User: The binder covers a surface of helices, strands and loops on a SnoaL-like domain-containing protein from Pseudomonas.

The target is MELIETLAAERDIRQLIARYAQLADDPDAAGFAALFTTDGVLSLPGKQCAGQAEIEQWLQATLKAGKTRHLFMNPLIEVTSPAQASGSMDMLILRAGDSGWALGATLRYTDRYVHTEQGWKFAERSLQPMMP

The starting design, a 75-residue minibinder, is GKTKEEKREEILKRVIELVAEMLDEYIKEAADDEEAQKEMQKEVFKYIKQDYPDPDFTDFIKRIIRQLFEIYFYV

Backbone model:
């Protein structure tokens, strides 16, 4: 795989990750779900949302405007073929509270991405709490 | 006998199972109600503590429960 293709894929995947964070905070449940493939899976500890419909329903039930800031950091992205990539990153989620923004969660996200006719999408995203 | 690390992993798994089961029933009702979320956390703690009464695990149990509720409601 040519270096220029790898760099372009990594850039597009960084945009996908940024869109996840912004759409979660907006919120835009339908736009968020569309970042996943039709059969894409979002995994929480003990629960999976399998497919765009379940992902959208979960976000509609849980996300609230003005309550969170998703801040991703230090993404490590590995493009393994023109159509496949994996990644990991840290995510800090700030939560609105009585004293302003407070740290709500510190997470490790582990991802698998696929390239579709509509661009790069999440095939899988798994969230793990990072506890000391 | 089991090490403390093995016990902590066992506790984590049991807390995850109970929280997932509870929140499947109550996620919509509790999403806007921080008091309900706190009461649910207290119920989870009570259930887990019955099986793991050793006070050395009390803070660990409380922290896991709180973190899981944050993950579930603030994806």
């Amino acid at each position: 795989m040519e270096l220029i293709e790898t760099l372009a894929a990594e850039r597009d995947i960084r945009q996908l990750i940024a869109r996840y964070a912004q759409l979660a905070d907006d919120p835009d449940a339908a736009g968020f779900a569309a970042l996943f493939t039709t059969d894409g899976v979002l995994s929480l500890p003990g629960k999976q949302c399998a497919g765009q419909a379940e992902i959208e329903q979960w976000l509609q039930a849980t996300l609230k405007a003005g309550k969170t800031r998703h801040l991703f950091m230090n993404p490590l992205i590995e493009v393994t073929s023109p159509a496949q990539a994996s990644g990991s990153m840290d995510m800090l989620i700030l939560r609105a509270g009585d004293s302003g923004w407070a740290l709500g969660a510190t997470l490790r996200y582990t991802d698998r991405y696929v390239h579709t006719e509509q661009g790069w999408k999440f095939a899988e995203r798994s969230l793990q709490p990072m506890m000391p | 006998g089991k090490t403390k690390e093995e016990k902590r992993e066992e506790i984590l798994k049991r807390v995850i199972e109970l929280v997932a089961e509870m929140l499947d029933e109550y996620i919509k009702e509790a999403a806007d109600d921080e008091e309900a979320q706190k009461e649910m956390q207290k119920e989870v703690f009570k259930y887990i503590k019955q099986d793991y009464p050793d006070p050395d695990f009390t803070d660990f149990i409380k922290r896991i429960i709180r973190q899981l509720f944050e993950i579930y409601f603030y994806v």

How do they meet?

Expert: The binder's first helix runs past target P45, G46, K47 and W58. Its third helix lies against target A105, L107, P129 and M131, and its tail reaches target H70 and Y109. All structures and binding outcomes here come from a prediction model, not from measurement. Each design is compared with the best so far, the incumbent.

User: Binder A20 touches target G46, K28 and marginally A31 meet target A61, and Q67 rests on target A105 and M131. Would A20P/K28H/A31M/Q67R make a stronger or weaker binder?

Expert: Far weaker, by prediction, with no reliable placement on the target. Proline may disrupt the first helix, but no change is isolated.

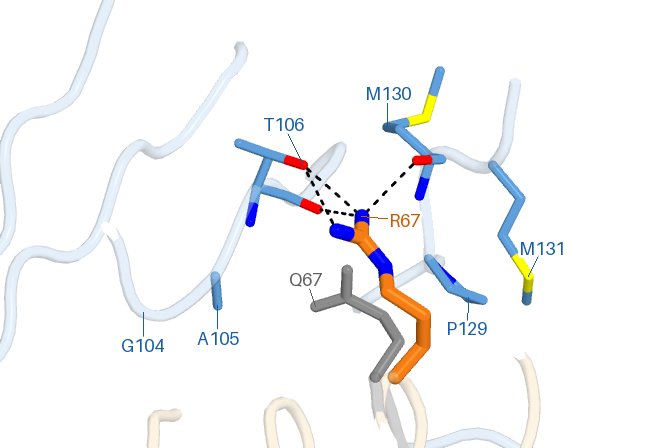
Q67R near target A105, T106 and M131, with the old side chain gray, the new one orange and target residues blue. Dashes in these pictures mark polar contacts in a single prediction; the description keeps to bonds found in a majority of the models.

User: Binder K46, in the second helix, has no lasting target contact. Describe how K46E binds compared with the incumbent.

Expert: It is predicted to bind about as well, so the start stays. Glutamate makes no lasting contact either, which probably explains why reversing the charge matters little.

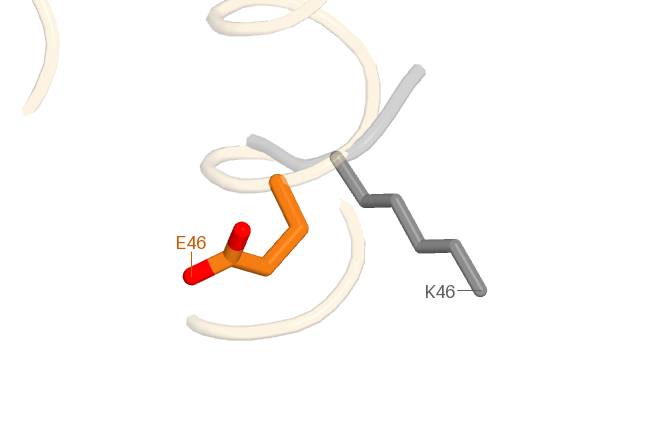
K46E, with no target residue close enough to draw.

User: Binder Y74 lies against target T68 and R95, hydrogen bonding to the latter. Does Y74L hold the target more firmly?

Expert: No, about as firmly in the model. Leucine keeps target T68 and trades R95 for I93 and G104. The ring and its hydrogen bond seem replaceable, but the change is not kept.

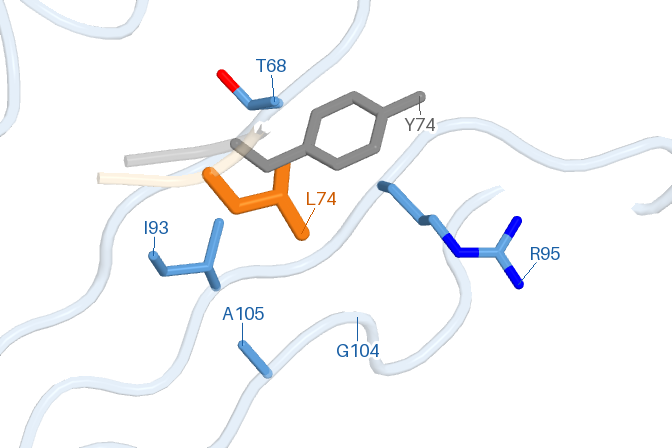
Y74L among target T68, I93, R95 and G104.

User: Binder V75 touches target L44 and W58, and its backbone hydrogen bonds to target H70 and Y109. With V75W, stronger or weaker?

Expert: Neither; predicted binding is comparable, and the incumbent stands. Tryptophan reaches target F32, L42, W58 and L59 and hydrogen bonds to T62, while the bond to Y109 and the salt bridge from binder D32 to target K64 disappear. Gains and losses may cancel.

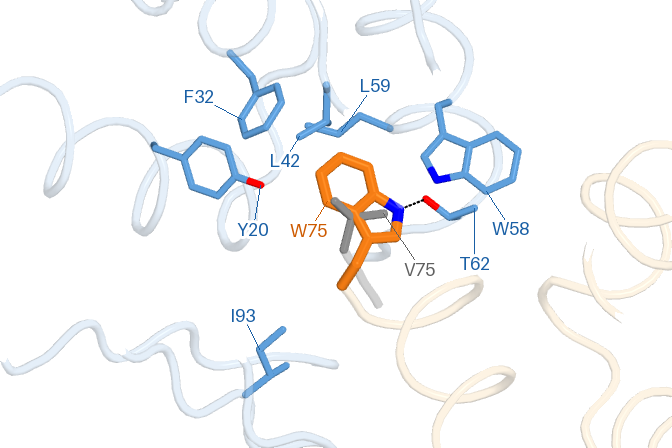
V75W among target F32, L42, W58, L59 and T62.

User: Binder A20 sits against target G46, and I27 against target W58 and T62. Binder E34 and F73 only graze target R95 and T62, respectively. How does A20F/I27L/E34N/F73S compare?

Expert: It is expected to bind more weakly, and its position is uncertain. Phenylalanine could crowd the target loop at G46, though the other changes may contribute.

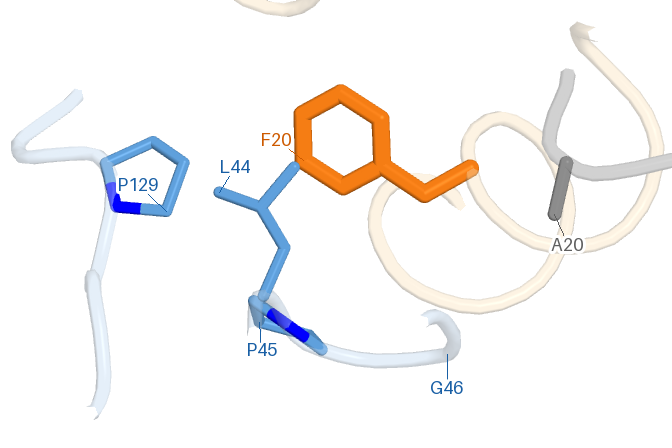
A20F beside target P45 and G46.

User: Consider A20I/D32M/R66Q/Y72F. Besides A20 at target G46, it alters D32, paired with target K64, and R66, which brushes target G104. Binder Y72 touches target P45, K47 and W58 and hydrogen bonds to the P45 backbone. Is the hold firmer?

Expert: No, less firm by prediction, with no dependable pose. Methionine cannot form the salt bridge and phenylalanine lacks the hydroxyl, but neither can be singled out.

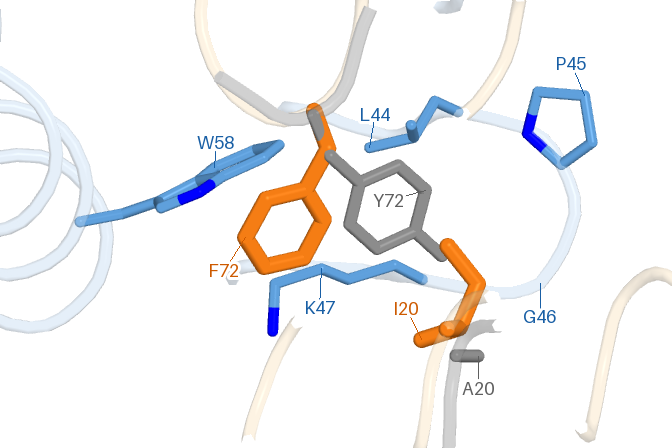
Y72F and A20I near target P45, G46, K47 and W58.

User: Binder I16 touches target P45, E70 forms a salt bridge with target R95, I71 nestles among target L44, P45, L107 and P129, and F73 skims target T62. Would I16T/E70D/I71E/F73Y be stronger or weaker?

Expert: Far weaker in the model, which cannot settle on a complex. Putting a charge into the hydrophobic site around binder I71 is a plausible cause, untested alone.

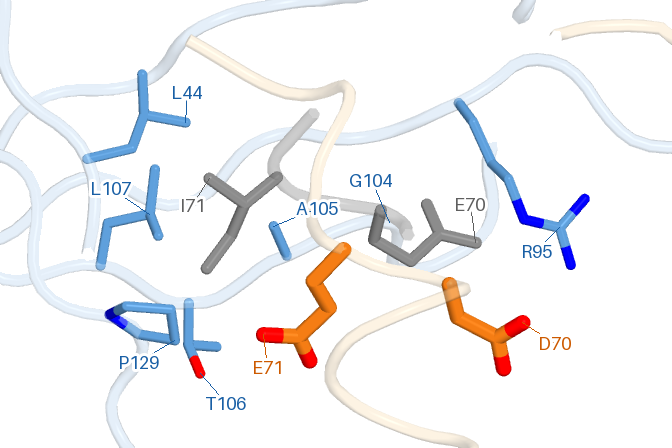
I71E and E70D near target L44, R95, L107 and P129.

User: Binder I16 and A20 cover target P45 and G46, D32 pairs with target K64, and F73 is at the edge of target T62. Describe the binding of I16P/A20G/D32E/F73Y.

Expert: It is predicted to be weaker, with no trustworthy arrangement. Proline and glycine both tend to destabilize helices, so the first helix may suffer.

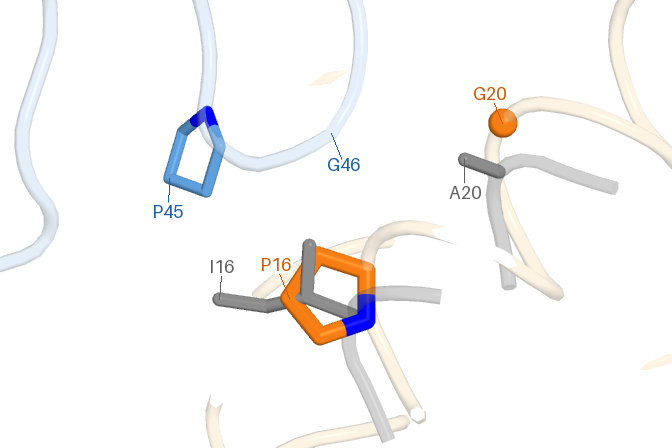
I16P and A20G beside target P45 and G46.

User: Binder Y72 lies along target P45, K47 and W58, with its hydrogen bond to the P45 backbone. Does Y72H leave the target more firmly bound?

Expert: Yes, far more firmly by prediction, and it becomes the incumbent. Histidine keeps that bond and the contacts with target P45 and W58, adds target L44, and hydrogen bonds through its backbone to W58. Binder Q67 now bonds to the backbone of target T106, I64 reaches target P129, and I71 shifts from target L44 to L127. A smaller ring that still hydrogen bonds may let the third helix seat better.

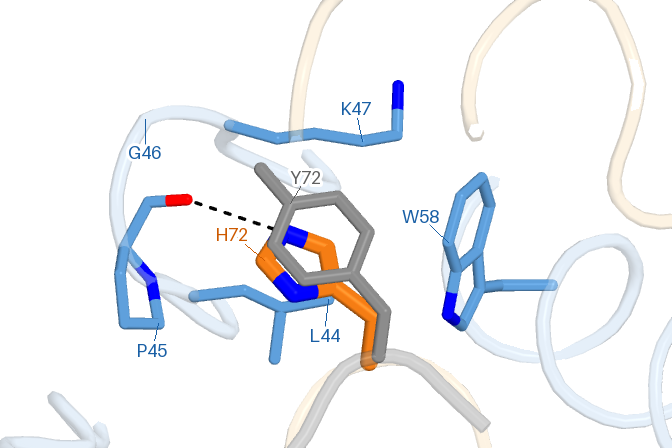
Y72H beside target L44, P45 and W58.

User: Binder I27 touches target W58 and T62, and I64 target P129 and M131. V75 now meets target F32, L42 and L44, with backbone bonds to Y20 and Y109. Is I27L/I64F/V75P stronger or weaker?

Expert: Stronger in the prediction, so all three changes carry forward. Binder L27 keeps only target T62, while F64 covers the same nonpolar pair with a broader side chain. P75 sits against target L42, W58 and L59, its backbone bonding to Y20 and H70. Binder E34 gains salt bridges to target K67 and R95, though D24 loses its bridge to target K47. A better hydrophobic fit is plausible, but the credit cannot be divided.

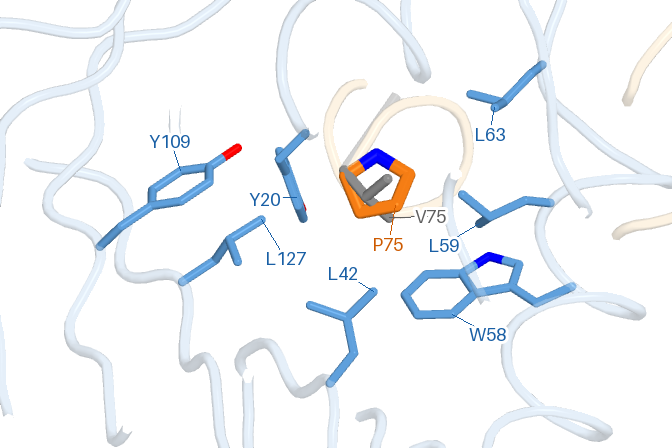
V75P among target Y20, L42, W58 and L59.

User: Binder D32 forms a salt bridge with target K64. How does D32N compare with the incumbent?

Expert: Its predicted binding is weaker. Asparagine still touches target K64 but lacks the charge to pair with it, and binder R8 loses a hydrogen bond to the backbone of target P132. With the shape nearly unchanged, the missing charge is the likely cause.

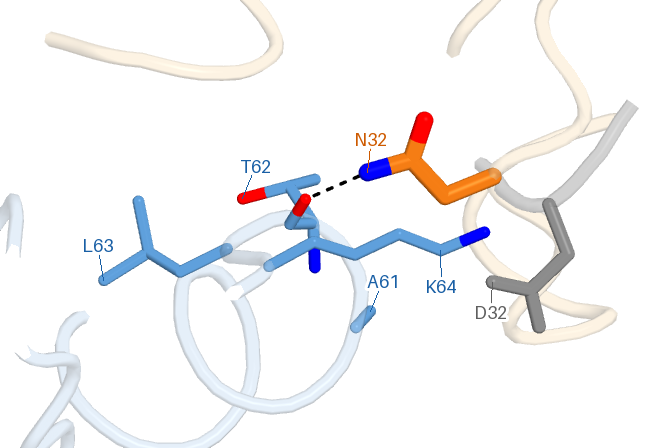
D32N beside target K64.

User: Binder L68 rests on target P45. Does L68I give a firmer hold?

Expert: No, a far less firm one in the model. Isoleucine touches target P129 and M131 as well as P45, but binder K28, E34 and F60 lose their contacts with target A61, K67 and M131, respectively. Branching close to the backbone may shift the helix, though the contacts do not explain so large a drop.

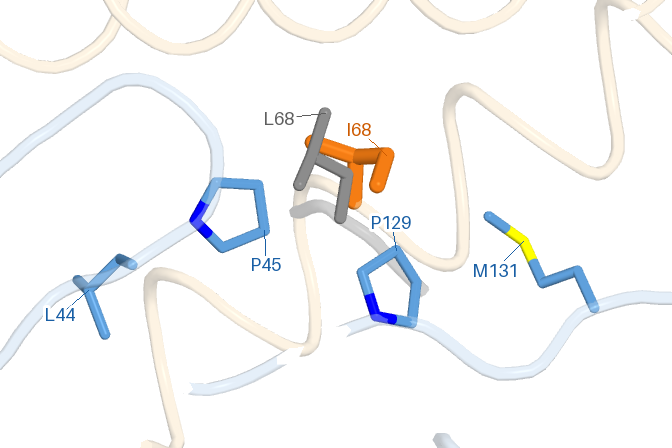
L68I among target P45, P129 and M131.

User: Binder Q67 touches target A105 and hydrogen bonds to T106. Would Q67M be stronger or weaker?

Expert: Neither; the prediction is about level, so glutamine stays. Methionine gives up the hydrogen bonding and lies against target A105, P129 and M131. Nonpolar contact seems to compensate.

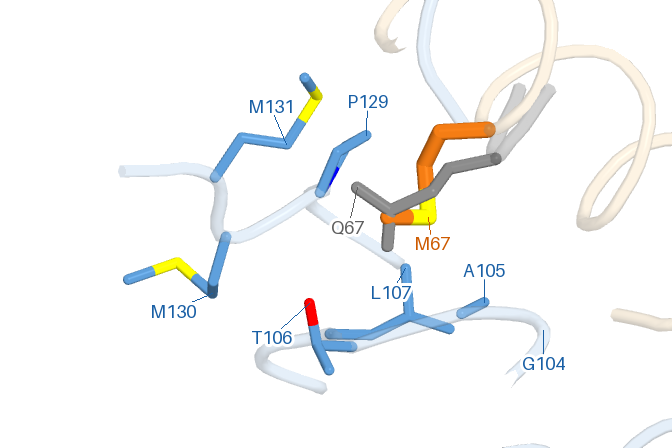
Q67M near target A105, T106, P129 and M131.

User: Binder R8 bonds to the backbone of target P132, and F64 covers target P129 and M131. Y74 touches target L63, K67 and T68, with a backbone bond to H70. Describe how R8I/F64Q/Y74K binds.

Expert: Far more weakly, by prediction, and without a credible pose. A polar residue at binder position 64 may suit that nonpolar patch poorly, and a lysine at 74 could repel target K67. Neither effect is isolated.

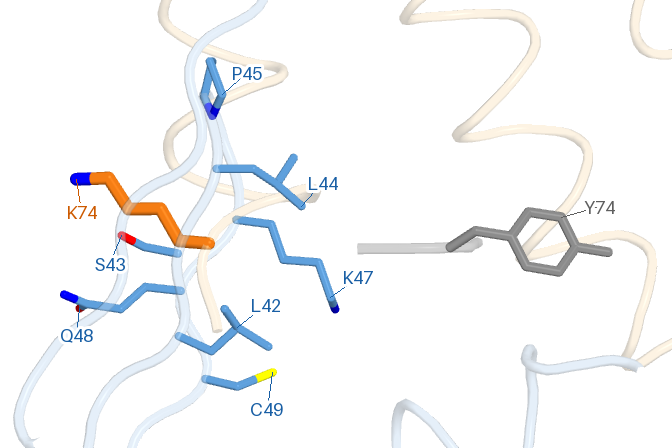
Y74K, with the variant laid onto the earlier design's pose, near target L42, L44, P45 and K47.

User: Binder L12 has no regular target contact, D32 pairs with target K64, F64 covers target P129 and M131, and I71 fits among target L44, L107, L127 and P129. Does L12M/D32E/F64N/I71F bind more firmly?

Expert: No, far less firmly in the model, and its placement is unresolved. Binder position 64 again turns polar, and phenylalanine may overfill the site at 71, but the cause remains open.

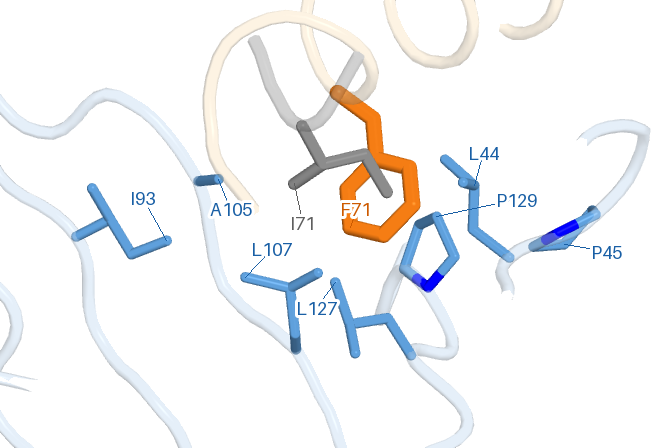
I71F among target L44, L107, L127 and P129.

User: Binder D32 pairs with target K64. H72 touches target L44 and K47, and Y74 target L63, K67 and T68, with backbone bonds to target W58 and H70, respectively. Is D32N/H72L/Y74N stronger or weaker?

Expert: Far weaker, as predicted. Both backbone bonds survive, with binder L72 against target L44 and P45 and N74 against target T68 and I93. Binder N32 only hydrogen bonds to target K64, and E34 loses target R95. D32N is already unfavorable alone, and losing histidine's polar ring may add to the cost.

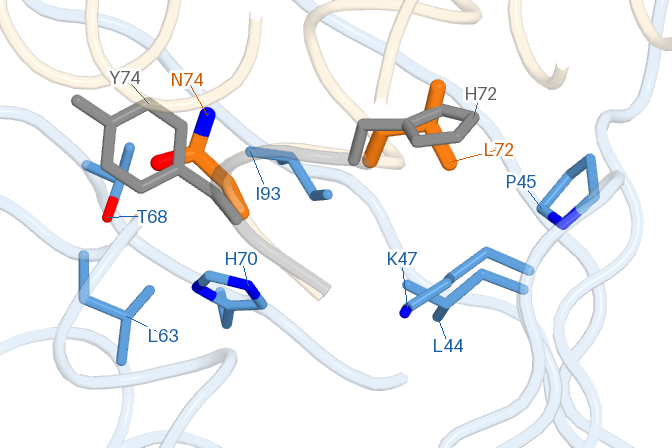
Y74N and H72L near target L44, P45, T68 and H70.

User: Binder E17 makes no persistent target contact. L27 and F73 touch target T62, F73 also through a backbone bond, and Y74 lies against target L63, K67 and T68. How does E17K/L27K/F73L/Y74N compare?

Expert: It is predicted to bind more tightly and becomes the incumbent. Binder K27 stretches across target W58, A61 and T62, perhaps using its long nonpolar stem, and D24 regains target K47. Binder K17 stays clear of the target, L73 keeps the links to target T62, and N74 keeps target T68 and the backbone bond to H70. The gain comes despite binder K28 approaching the like-charged target K64, and belongs to the set. Y74N evidently need not be harmful.

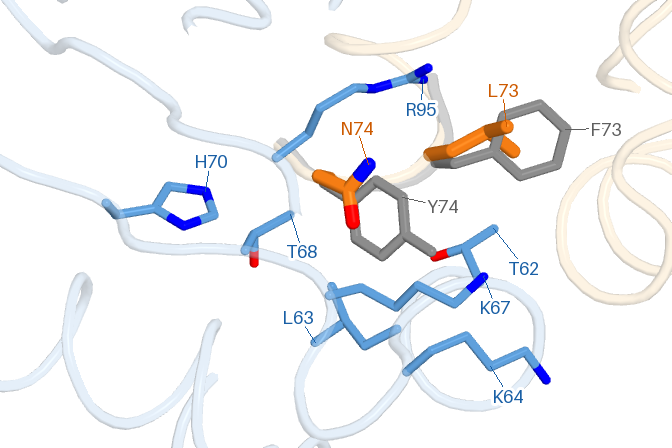
Y74N and F73L near target T62, T68 and H70.

User: Binder N74 touches target T68, and its backbone bonds to target H70. Does N74E leave the target more firmly bound?

Expert: No, far less firmly by prediction. Glutamate keeps both contacts and adds target L63, but binder I71 and H72 lose target P45, and H72 also stops resting on target W58. The charge finds no salt bridge and may pull the end of the helix out of place.

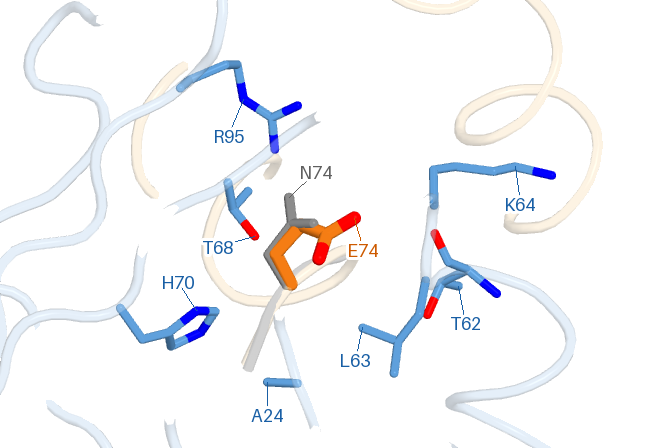
N74E near target L63, T68 and H70.

User: Which design is best overall?

Expert: The one combining E17K/I27K/I64F/Y72H/F73L/Y74N/V75P. It is predicted to bind far better than the start, with a confidently modelled interface.

Its sequence is GKTKEEKREEILKRVIKLVAEMLDEYKKEAADDEEAQKEMQKEVFKYIKQDYPDPDFTDFIKRFIRQLFEIHLNP

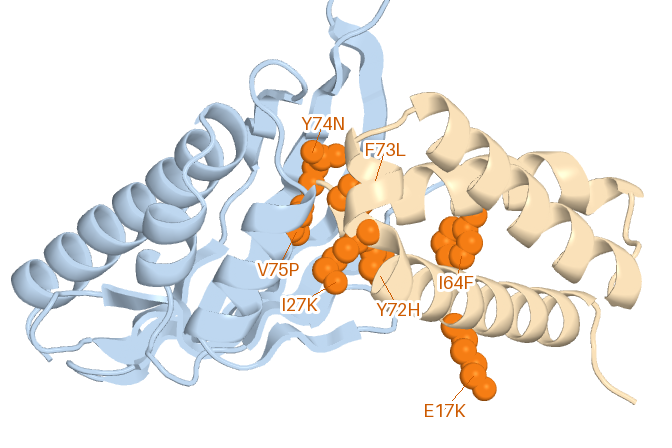
The whole final complex, with the target pale blue, the binder pale orange and side chains that differ from the start as orange spheres.

User: What does this target want from a binder?

Expert: The predictions favor a closely fitted third helix and tail. Histidine at binder position 72, against target L44, P45 and W58, is the clearest single gain. Nonpolar F64, L68 and I71 cover the target patch formed by P45, L107, L127, P129 and M131, and shape matters, since even isoleucine at 68 is costly. Binder position 67 accepts glutamine or methionine. Position 74 tolerates several uncharged side chains, and 75 suits a nonpolar one, with the tail's backbone bonding to target Y20 and H70.

Around that core, the favored design pairs binder D24, D32, E34 and E70 with target K47, K64, K67 and R95, respectively, and lays K27 across target W58 and T62. The predictions argue against neutralizing binder D32 or placing glutamate at 74. Less certainly, because these changes come only in groups, they disfavor polar residues at 64, charge or extra bulk at 71, proline at 16, and replacing the small, helix-friendly A20 that faces target G46.